The target is a YigZ family protein: MQTSYKTVYAGGTSEIIEKKSRFIATVIPIKSEEEALSFIEQMKKKNWDASHNCSAYVLGLNQELQRCSDDGEPSKTAGRPMLDILLGEGIHNTAVVVTRYFGGTLLGTGGLVRAYQSAAKEGLANSIIIEKHFGKQYEITTDYNGIGKLQYIAGTMNLTILSTDYTDIVKATLLIPPDAFGSFQKKITEATNGRAVMEELADVYYAFLDQEILIENA

The starting binder is a nanobody, numbered sequentially along its chain: QVQLVESGGGLVQAGGSLTLSCVASGRIFYRNIMGWFRQAPGKEREFVAAILRVIDETNYADSVKGRFTISRDDAKNTVYLQMNSLKPEETAVYYCAAGNEFSFGTTAEDYDYWGQGTQVTVSS

Here is the predicted structure of the unmutated complex.
Amino acid sequence: MQTSYKTVYAGGTSEIIEKKSRFIATVIPIKSEEEALSFIEQMKKKNWDASHNCSAYVLGLNQELQRCSDDGEPSKTAGRPMLDILLGEGIHNTAVVVTRYFGGTLLGTGGLVRAYQSAAKEGLANSIIIEKHFGKQYEITTDYNGIGKLQYIAGTMNLTILSTDYTDIVKATLLIPPDAFGSFQKKITEATNGRAVMEELADVYYAFLDQEILIENA
Amino acid sequence: QVQLVESGGGLVQAGGSLTLSCVASGRIFYRNIMGWFRQAPGKEREFVAAILRVIDETNYADSVKGRFTISRDDAKNTVYLQMNSLKPEETAVYYCAAGNEFSFGTTAEDYDYWGQGTQVTVSS
């Protein structure tokens, strides 16, 4: 199971100018190849007057689906360099299009590679990138004496308590990384004399952004 | 806290104009899609307009094309819906929405976050 991966939460744009040519990067998160292809098609329609709309995209927890296109630039001068930026940054589930408006001055192969890579890199730098971590949601049922001990243990182990429901019993929902589960279980069992009950709810990926937690099912 | 807050609703005569605002807070500001939906009593929520942040494209329901304009001000974290030539049948609660998936933004399933709505009443 992959323990973490980076992805774009919110895309961004950039523009660089090289020898009078404009290179405009547009970055979006994607969930499927259909989304990537739709994005590329829309960019070509929007920028119908551009010289090129070169693209690259990566999908999957292991970056296993990788695609790129030079869209009329010389072979491997645009799409592949852009894809290499995504791979080198460890980015998953992301598409980038770099739109070029030719400025009248040729760049040569090396210049094109550098321009497309710079545009893609700047587009990513203007995006919001998050790191998603694998963990498990657990519901812990305990009494009012046990909740304080649970909160202390979670705090010392740097575990996130997602919610606490106070009725005649206390139910708390926690995110626990797999390698912390054994230690947490031992500590809460000892602290509550075995009265706390743990129930596994879901496998999730989670990330922190602006002091908030983002959760999705794994 | 993550919120979308609509304002600008009210009572307007048929043929009149109204501007709705939606202020986004927290991580919603970074969404790929922002949109407006409306719901008349006893009807399902229907699409009105969407703006795709990164590519700066807009989509409109056929019934509002040419009369409504969606726009955004990134400095103020605000999305606007300018509504002109309003018709009585456009009386509804108007909802602001935000989504992170790339799409045309025309279905409610594209959106993760919703505002509480603002009432627009168009009188004859």

All structures and binding effects described here are computed predictions, not experimental findings.

## Trial 1: Positions 32, 53, 54 and 104

After the replacements Asn32 to Phe, Arg53 to Gln, Val54 to Asn and Phe104 to Leu, predicted binding is far worse than that of the starting design, which remains the parent, the design on which the next trial builds.

In the parent's CDR2, Arg53 hydrogen-bonds to the backbone of target Gly11, and Val54 rests against target Gly11, Thr26 and Ile28. Binder Asn32 meets target Pro29, and binder Phe104 meets target Gln42. The variant cannot be placed reliably, so disruption of these contacts is plausible, but no single replacement can be blamed.

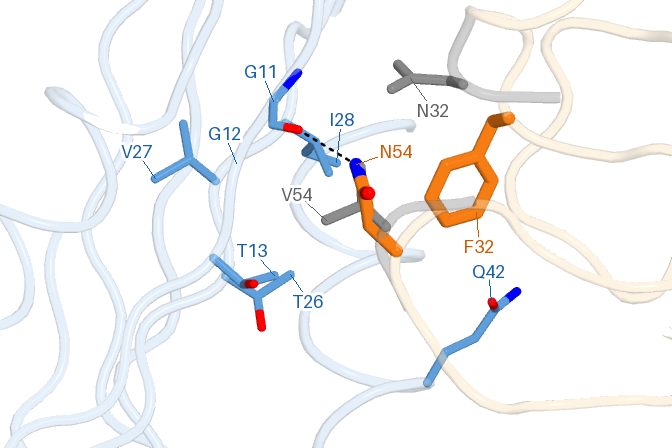
Val54 to Asn and Asn32 to Phe, with old side chains gray, new ones orange, and target residues including Gly11, Thr26 and Ile28 blue. In every panel, a dashed line is a polar contact in that particular model; the text follows the consensus of the predictions, so the two can differ.

## Trial 2: Positions 32, 54, 55 and 102

For binding to the target, combining Asn32 to Val, Val54 to His, Ile55 to Leu and Phe102 to Tyr is predicted to be highly detrimental. The parent is kept.

Its Ile55 lies against target Phe39, Gln42 and Met43 on a helix, while its Phe102, in CDR3, spans that helix and the target strand bearing Ile28. Again the variant has no dependable pose. Histidine may fit poorly where the small, nonpolar Val54 sits, although that change is not isolated.

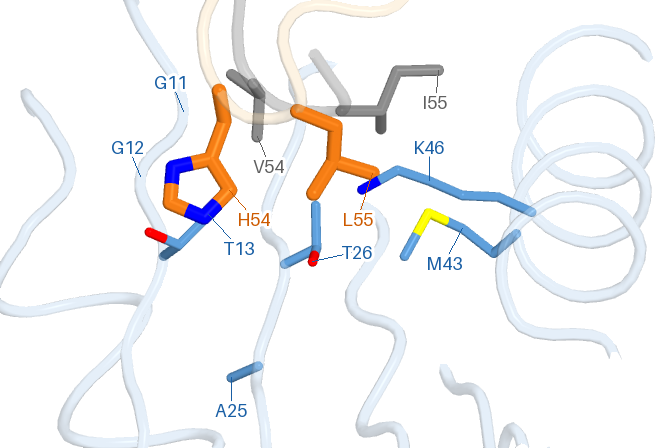
Val54 to His and Ile55 to Leu, laid onto the parent's pose, with target Gly11, Thr26, Met43 and Lys46.

## Trial 3: Positions 30 and 53

Tyr30 to Arg with Arg53 to Trp is likely a setback for predicted binding, and neither is carried forward.

The parent's Tyr30, in CDR1, lies against target Tyr9, Ala10 and Ile128. The variant gives up this ring along with the arginine that bonds to target Gly11. Its placement is too uncertain to show what either new side chain does.

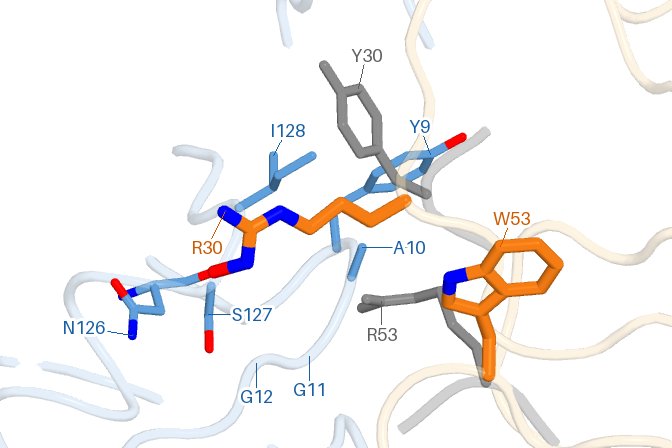
Tyr30 to Arg and Arg53 to Trp, with target Tyr9, Ala10, Gly11 and Ile128.

## Trial 4: Positions 101 and 102

In the variant with Glu101 to Ile and Phe102 to Tyr, the modelled bond with the target is about as strong as in the parent, which stays.

Binder Glu101 forms a salt bridge with target Lys31 but also sits near the negative target Glu35. Isoleucine makes no lasting contact, so attraction and repulsion disappear together and may cancel. Binder Tyr102 keeps only target Ile28. Elsewhere, packing is gained at target Lys46 and lost at target Thr26, Pro29 and Leu209.

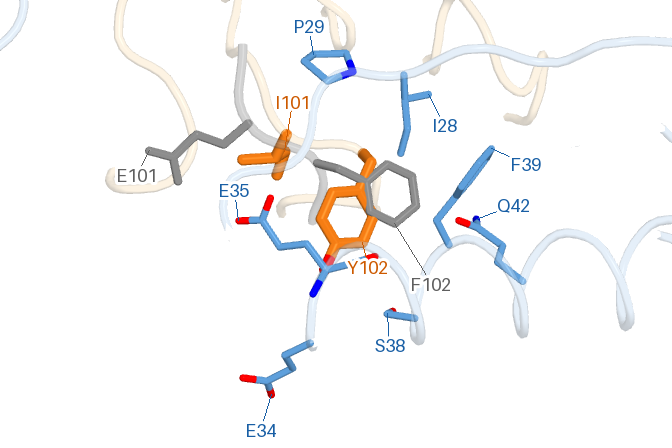
Phe102 to Tyr and Glu101 to Ile, with target Ile28, Glu35, Phe39 and Gln42.

## Trial 5: Positions 30 and 103

After Tyr30 to Arg and Ser103 to Leu, predicted binding is better than the parent's. This variant becomes the parent.

Binder Ser103 has no stable partner, whereas leucine reaches Glu35, Ser38 and Phe39 on the target helix, plausibly burying more nonpolar surface. Binder Arg30 leaves target Tyr9 and Ala10, keeps Ile128 and adds a salt bridge to Asp210. Either replacement could supply the gain. Since Arg30 is tolerated here, Trp53 becomes the likelier culprit in trial 3.

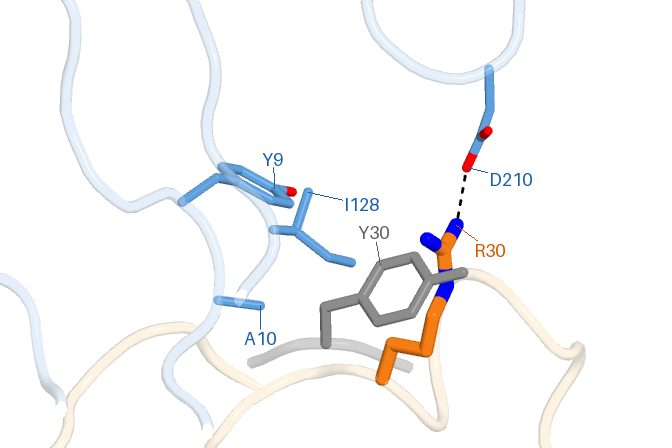
Tyr30 to Arg, with target Tyr9, Ala10, Ile128 and Asp210.

## Trial 6: Positions 30, 53, 102 and 103

For predicted binding, the set Arg30 to Lys, Arg53 to Ile, Phe102 to Trp and Leu103 to Asp is detrimental. The parent is unchanged.

Binder Lys30 only grazes target Ala10, losing the salt bridge despite its positive charge. The side chain of binder Ile53 cannot hydrogen-bond to target Gly11. Binder Trp102 lies against target Ile28 and Phe39, and binder Asp103 trades leucine's packing for a hydrogen bond to target Ser38. The new contacts apparently do not repay the losses.

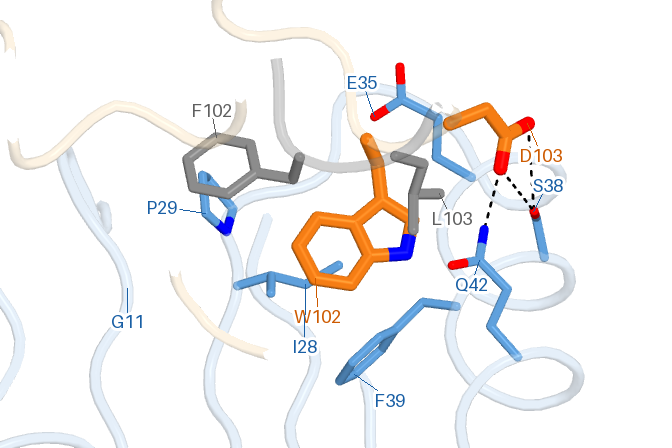
Phe102 to Trp and Leu103 to Asp, with target Ile28, Glu35, Ser38 and Phe39.

## Trial 7: Positions 31 and 101

Arg31 to Val with Glu101 to Arg is likely an improvement in modelled binding, and both pass into the new parent.

Binder Arg101 lies along target Lys31 and Glu35 and forms a salt bridge with the latter, turning a nearby like charge into a partner. Binder Val31 merely brushes target Tyr9, giving up arginine's hydrogen bond. Charge matching is a tempting explanation, but the replacements arrive together, and binder Glu57 also gains a salt bridge to target Lys46.

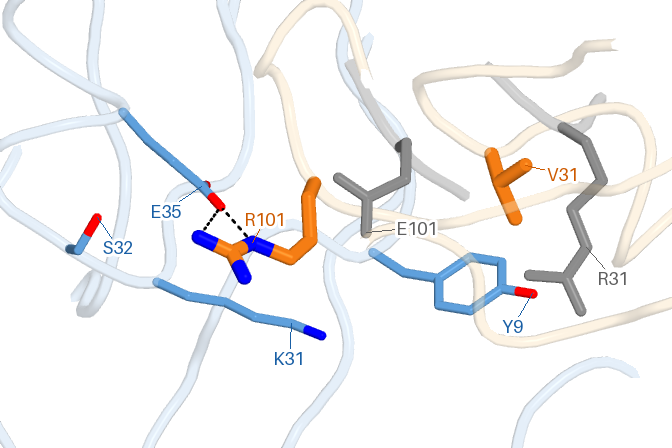
Glu101 to Arg and Arg31 to Val, with target Tyr9, Lys31 and Glu35.

## Trial 8: Positions 53 and 103

With Arg53 to Tyr and Leu103 to Tyr, the association with the target is predicted to be far weaker than in the parent, which is retained.

The parent's Arg53 bonds to target Gly11, and its Leu103 now rests on target Glu35. Rigid aromatic rings may suit neither site, but the variant yields no trustworthy pose in which to check this.

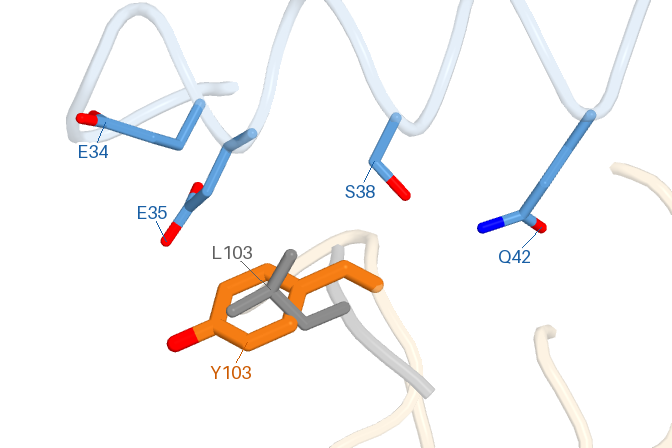
Leu103 to Tyr, with target Glu34, Glu35, Ser38 and Gln42.

## Trial 9: Positions 31 and 103

After Val31 to Arg and Leu103 to Thr, computed binding is worse than the parent's, so both are discarded.

The restored binder Arg31 lies against target Tyr9 without its earlier hydrogen bond. Binder Thr103 loses leucine's hold on target Glu35. The shorter, more polar threonine probably fails to reach the helix, though the reversal at position 31 may also cost something.

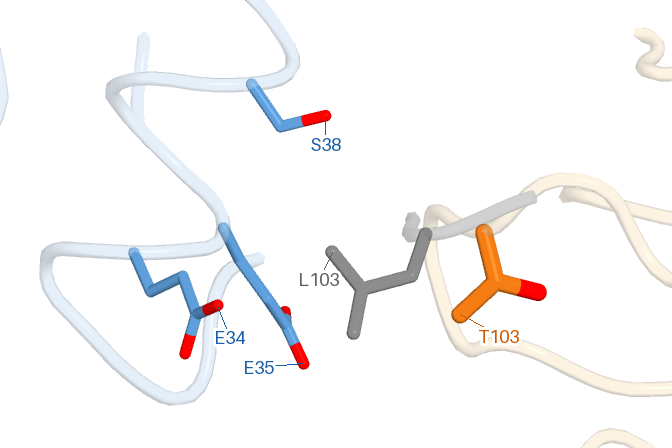
Leu103 to Thr, with target Glu34, Glu35 and Ser38.

## Trial 10: Positions 101 and 104

For binding to the target, Arg101 to Glu with Phe104 to His is predicted to be beneficial. The variant becomes the parent.

Binder His104 hydrogen-bonds to target Ser38, replacing phenylalanine's contact with target Gln42. Binder Glu101 has no regular partner, so the salt bridge to target Glu35 appears dispensable. The whole pose also shifts: binder Phe29 takes over from binder Arg27 against target Tyr9 and Leu209, and binder Arg30 pairs with target Glu212. The gain may reflect this rearrangement as much as any local contact.

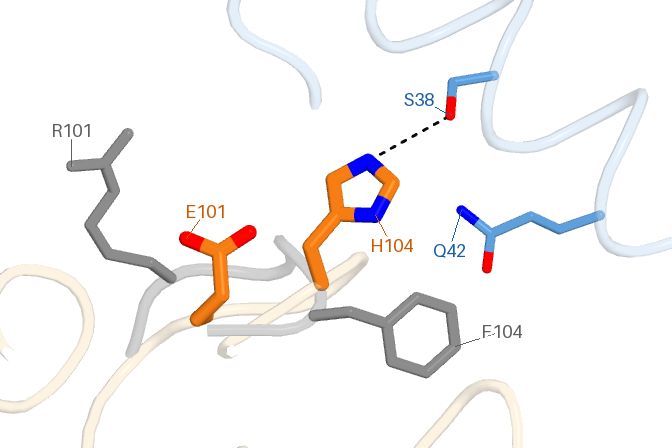
Arg101 to Glu and Phe104 to His, with the old binder laid onto the new pose beside target Ser38 and Gln42.

## Trial 11: Positions 53, 57, 103 and 112

Together, Arg53 to Trp, Glu57 to Asp, Leu103 to Asn and Asp112 to Ala are likely a large setback for predicted binding. The parent stands.

Binder Trp53 loses the bond to target Gly11, and binder Asn103 abandons leucine's place against target Ile28, Glu35 and Phe39. Binder Asp57 meets target Lys46, while position 112 has no sustained contact before or after. The pose moves, undoing the CDR1 contacts gained in trial 10. The losses at 53 and 103 are plausible causes.

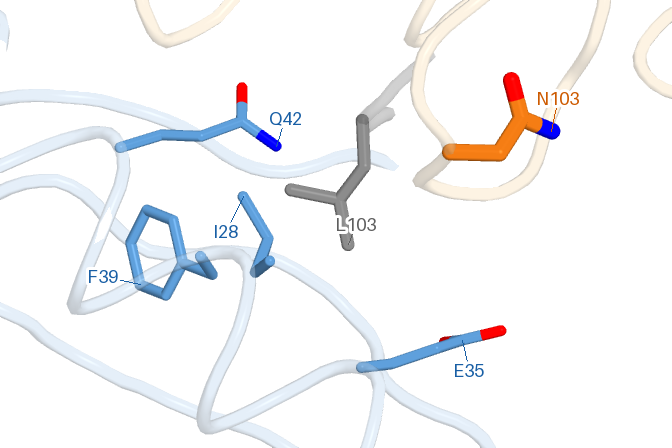
Leu103 to Asn, with target Ile28, Glu35, Phe39 and Gln42.

## Trial 12: Positions 32 and 105

In the variant with Asn32 to Ile and Gly105 to Glu, the expected hold on the target is far weaker than in the parent. Neither replacement is kept.

The parent's Asn32 only skims target Tyr9 and Ala10, its Gly105 has no consistent contact, and the variant cannot be positioned with confidence. Contacts therefore do not explain the result. These residues may instead support the shapes of their loops.

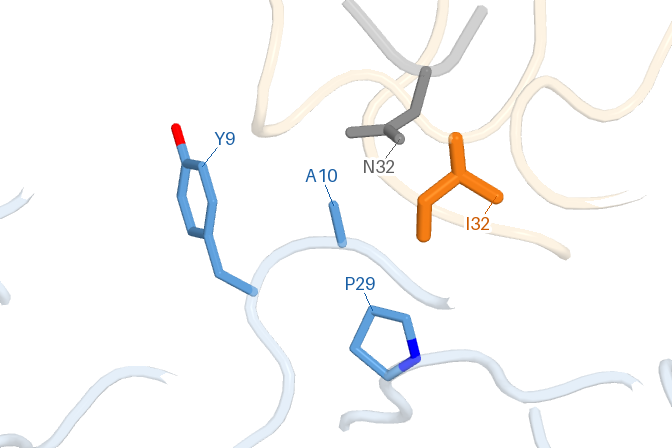
Asn32 to Ile, with target Tyr9, Ala10 and Pro29.

## Trial 13: Positions 55 and 56

After Ile55 to Val and Asp56 to Glu, predicted binding is on par with that of the parent, which is retained.

The smaller binder Val55 keeps target Phe39 but loses Met43. Either acid at binder position 56 just grazes target Lys46. Binder Asn100 gains a hydrogen bond to the backbone of target Tyr9, perhaps offsetting the lost packing.

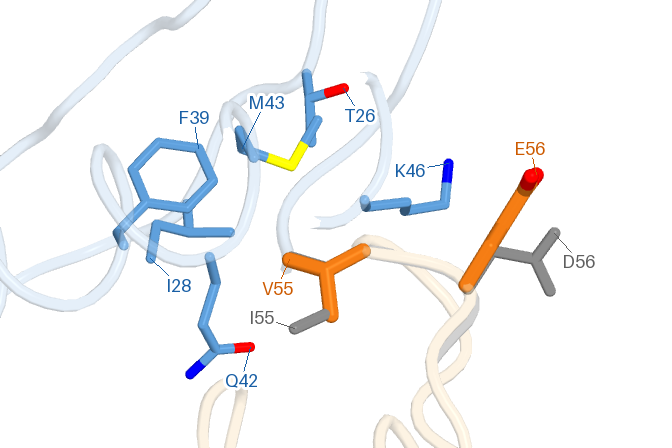
Ile55 to Val and Asp56 to Glu, with target Phe39, Met43 and Lys46.

## Trial 14: Positions 30, 55, 57 and 102

For modelled binding, the combination of Arg30 to Asn, Ile55 to Leu, Glu57 to Leu and Phe102 to Tyr is beneficial. All four enter the new parent.

Binder Asn30 exchanges the salt bridge to target Glu212 for packing and a hydrogen bond with target Tyr9. Binder Leu55 meets target Phe39 and Gln42, and its backbone bonds to target Lys46, against which binder Leu57 now rests. Binder Tyr102 stays on target Ile28 and Pro29 and adds a hydrogen bond to the Gly11 backbone, which its hydroxyl makes possible. The backbone of binder Leu103 also bonds to target Gln42.

No replacement earns the credit alone, and context seems to matter: Leu55 and Tyr102 both appear in the unfavorable trial 2, and Tyr102 lacks this hydrogen bond in trial 4.

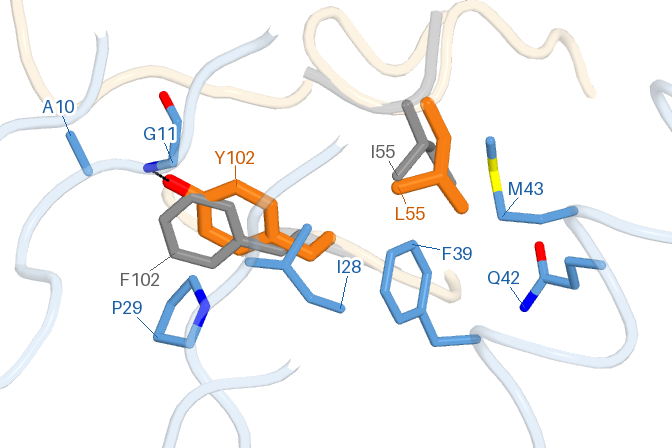
Ile55 to Leu and Phe102 to Tyr, with target Gly11, Ile28, Pro29, Phe39 and Gln42.

## Trial 15: Positions 101 and 102

Glu101 to Arg with Tyr102 to Phe is likely a major setback for computed binding, leaving the parent in place.

Binder Arg101 regains its salt bridge to target Glu35. Binder Phe102, however, keeps only target Ile28, losing Gly11 and Pro29, and the bond from binder Leu103 to target Gln42 disappears. This suggests that the hydroxyl helps seat CDR3, although arginine may also be unfavorable in this pose.

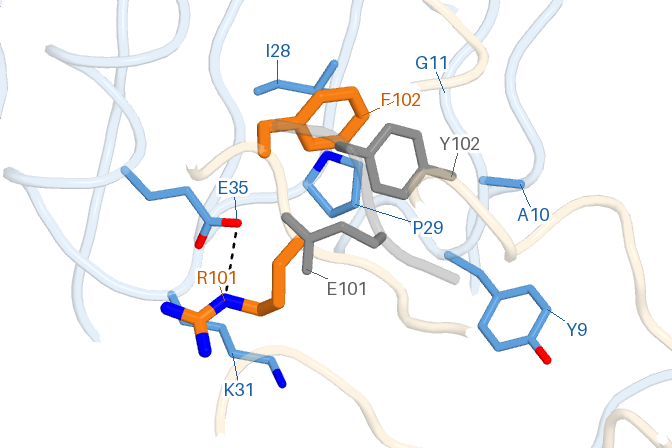
Tyr102 to Phe and Glu101 to Arg, with target Gly11, Ile28, Pro29 and Glu35.

## Trial 16: Positions 30 and 103

With Asn30 to Leu and Leu103 to Glu, the predicted bond with the target is weaker than in the parent, and both replacements are dropped.

Binder Leu30 still lies against target Tyr9 but loses the hydrogen bond. Binder Glu103 gives up target Ile28, Phe39 and Gln42 and puts a negative charge beside target Glu35. Lost contacts and repulsion probably both contribute.

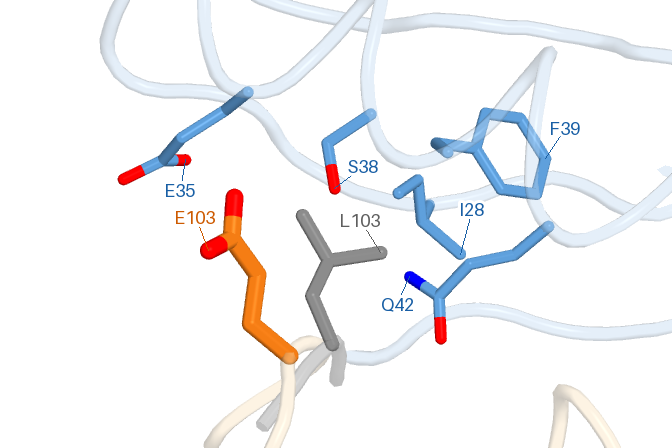
Leu103 to Glu, with target Ile28, Glu35, Phe39 and Gln42.

## What the predictions favor

The best design comes from trial 14 and is predicted to bind far better than the start: QVQLVESGGGLVQAGGSLTLSCVASGRIFNVNIMGWFRQAPGKEREFVAAILRVLDLTNYADSVKGRFTISRDDAKNTVYLQMNSLKPEETAVYYCAAGNEYLHGTTAEDYDYWGQGTQVTVSS

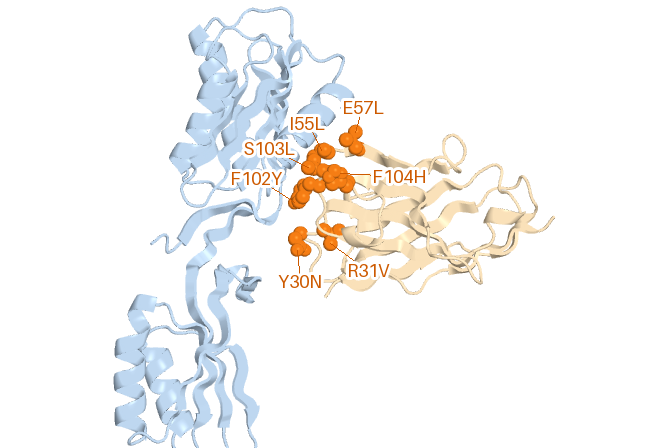
The final complex, with the target pale blue, the binder pale orange and side chains that differ from the start as orange spheres.

This design carries Tyr30 to Asn, Arg31 to Val, Ile55 to Leu, Glu57 to Leu, Phe102 to Tyr, Ser103 to Leu and Phe104 to His. Its interface is modelled with confidence, but every trial combines replacements, so preferences at single positions remain inferences.

In CDR3, the predictions favor leucine at 103, covering target Ile28, Glu35 and Phe39. In the final setting they also favor tyrosine at 102, which joins ring packing on target Ile28 and Pro29 with a hydrogen bond to the Gly11 backbone.

In CDR2, they favor the long hydrogen-bond donor Arg53 at that same target backbone, with the small, nonpolar Val54 against target Gly11 and Gly12. Aliphatic side chains at 55 and 57 follow the target helix from Phe39 to Lys46. In CDR1, the aromatic Phe29 and polar Asn30 engage target Tyr9, while binder Arg27 pairs with target Glu212.

The predictions argue against replacing binder Arg53, Val54 or Asn32, and against polar, acidic or aromatic residues at 103, since every variant introducing such a change fares worse. Salt bridges from binder positions 30 and 101 can be given up, and the favored interface relies mainly on nonpolar packing supported by hydrogen bonds to backbone atoms.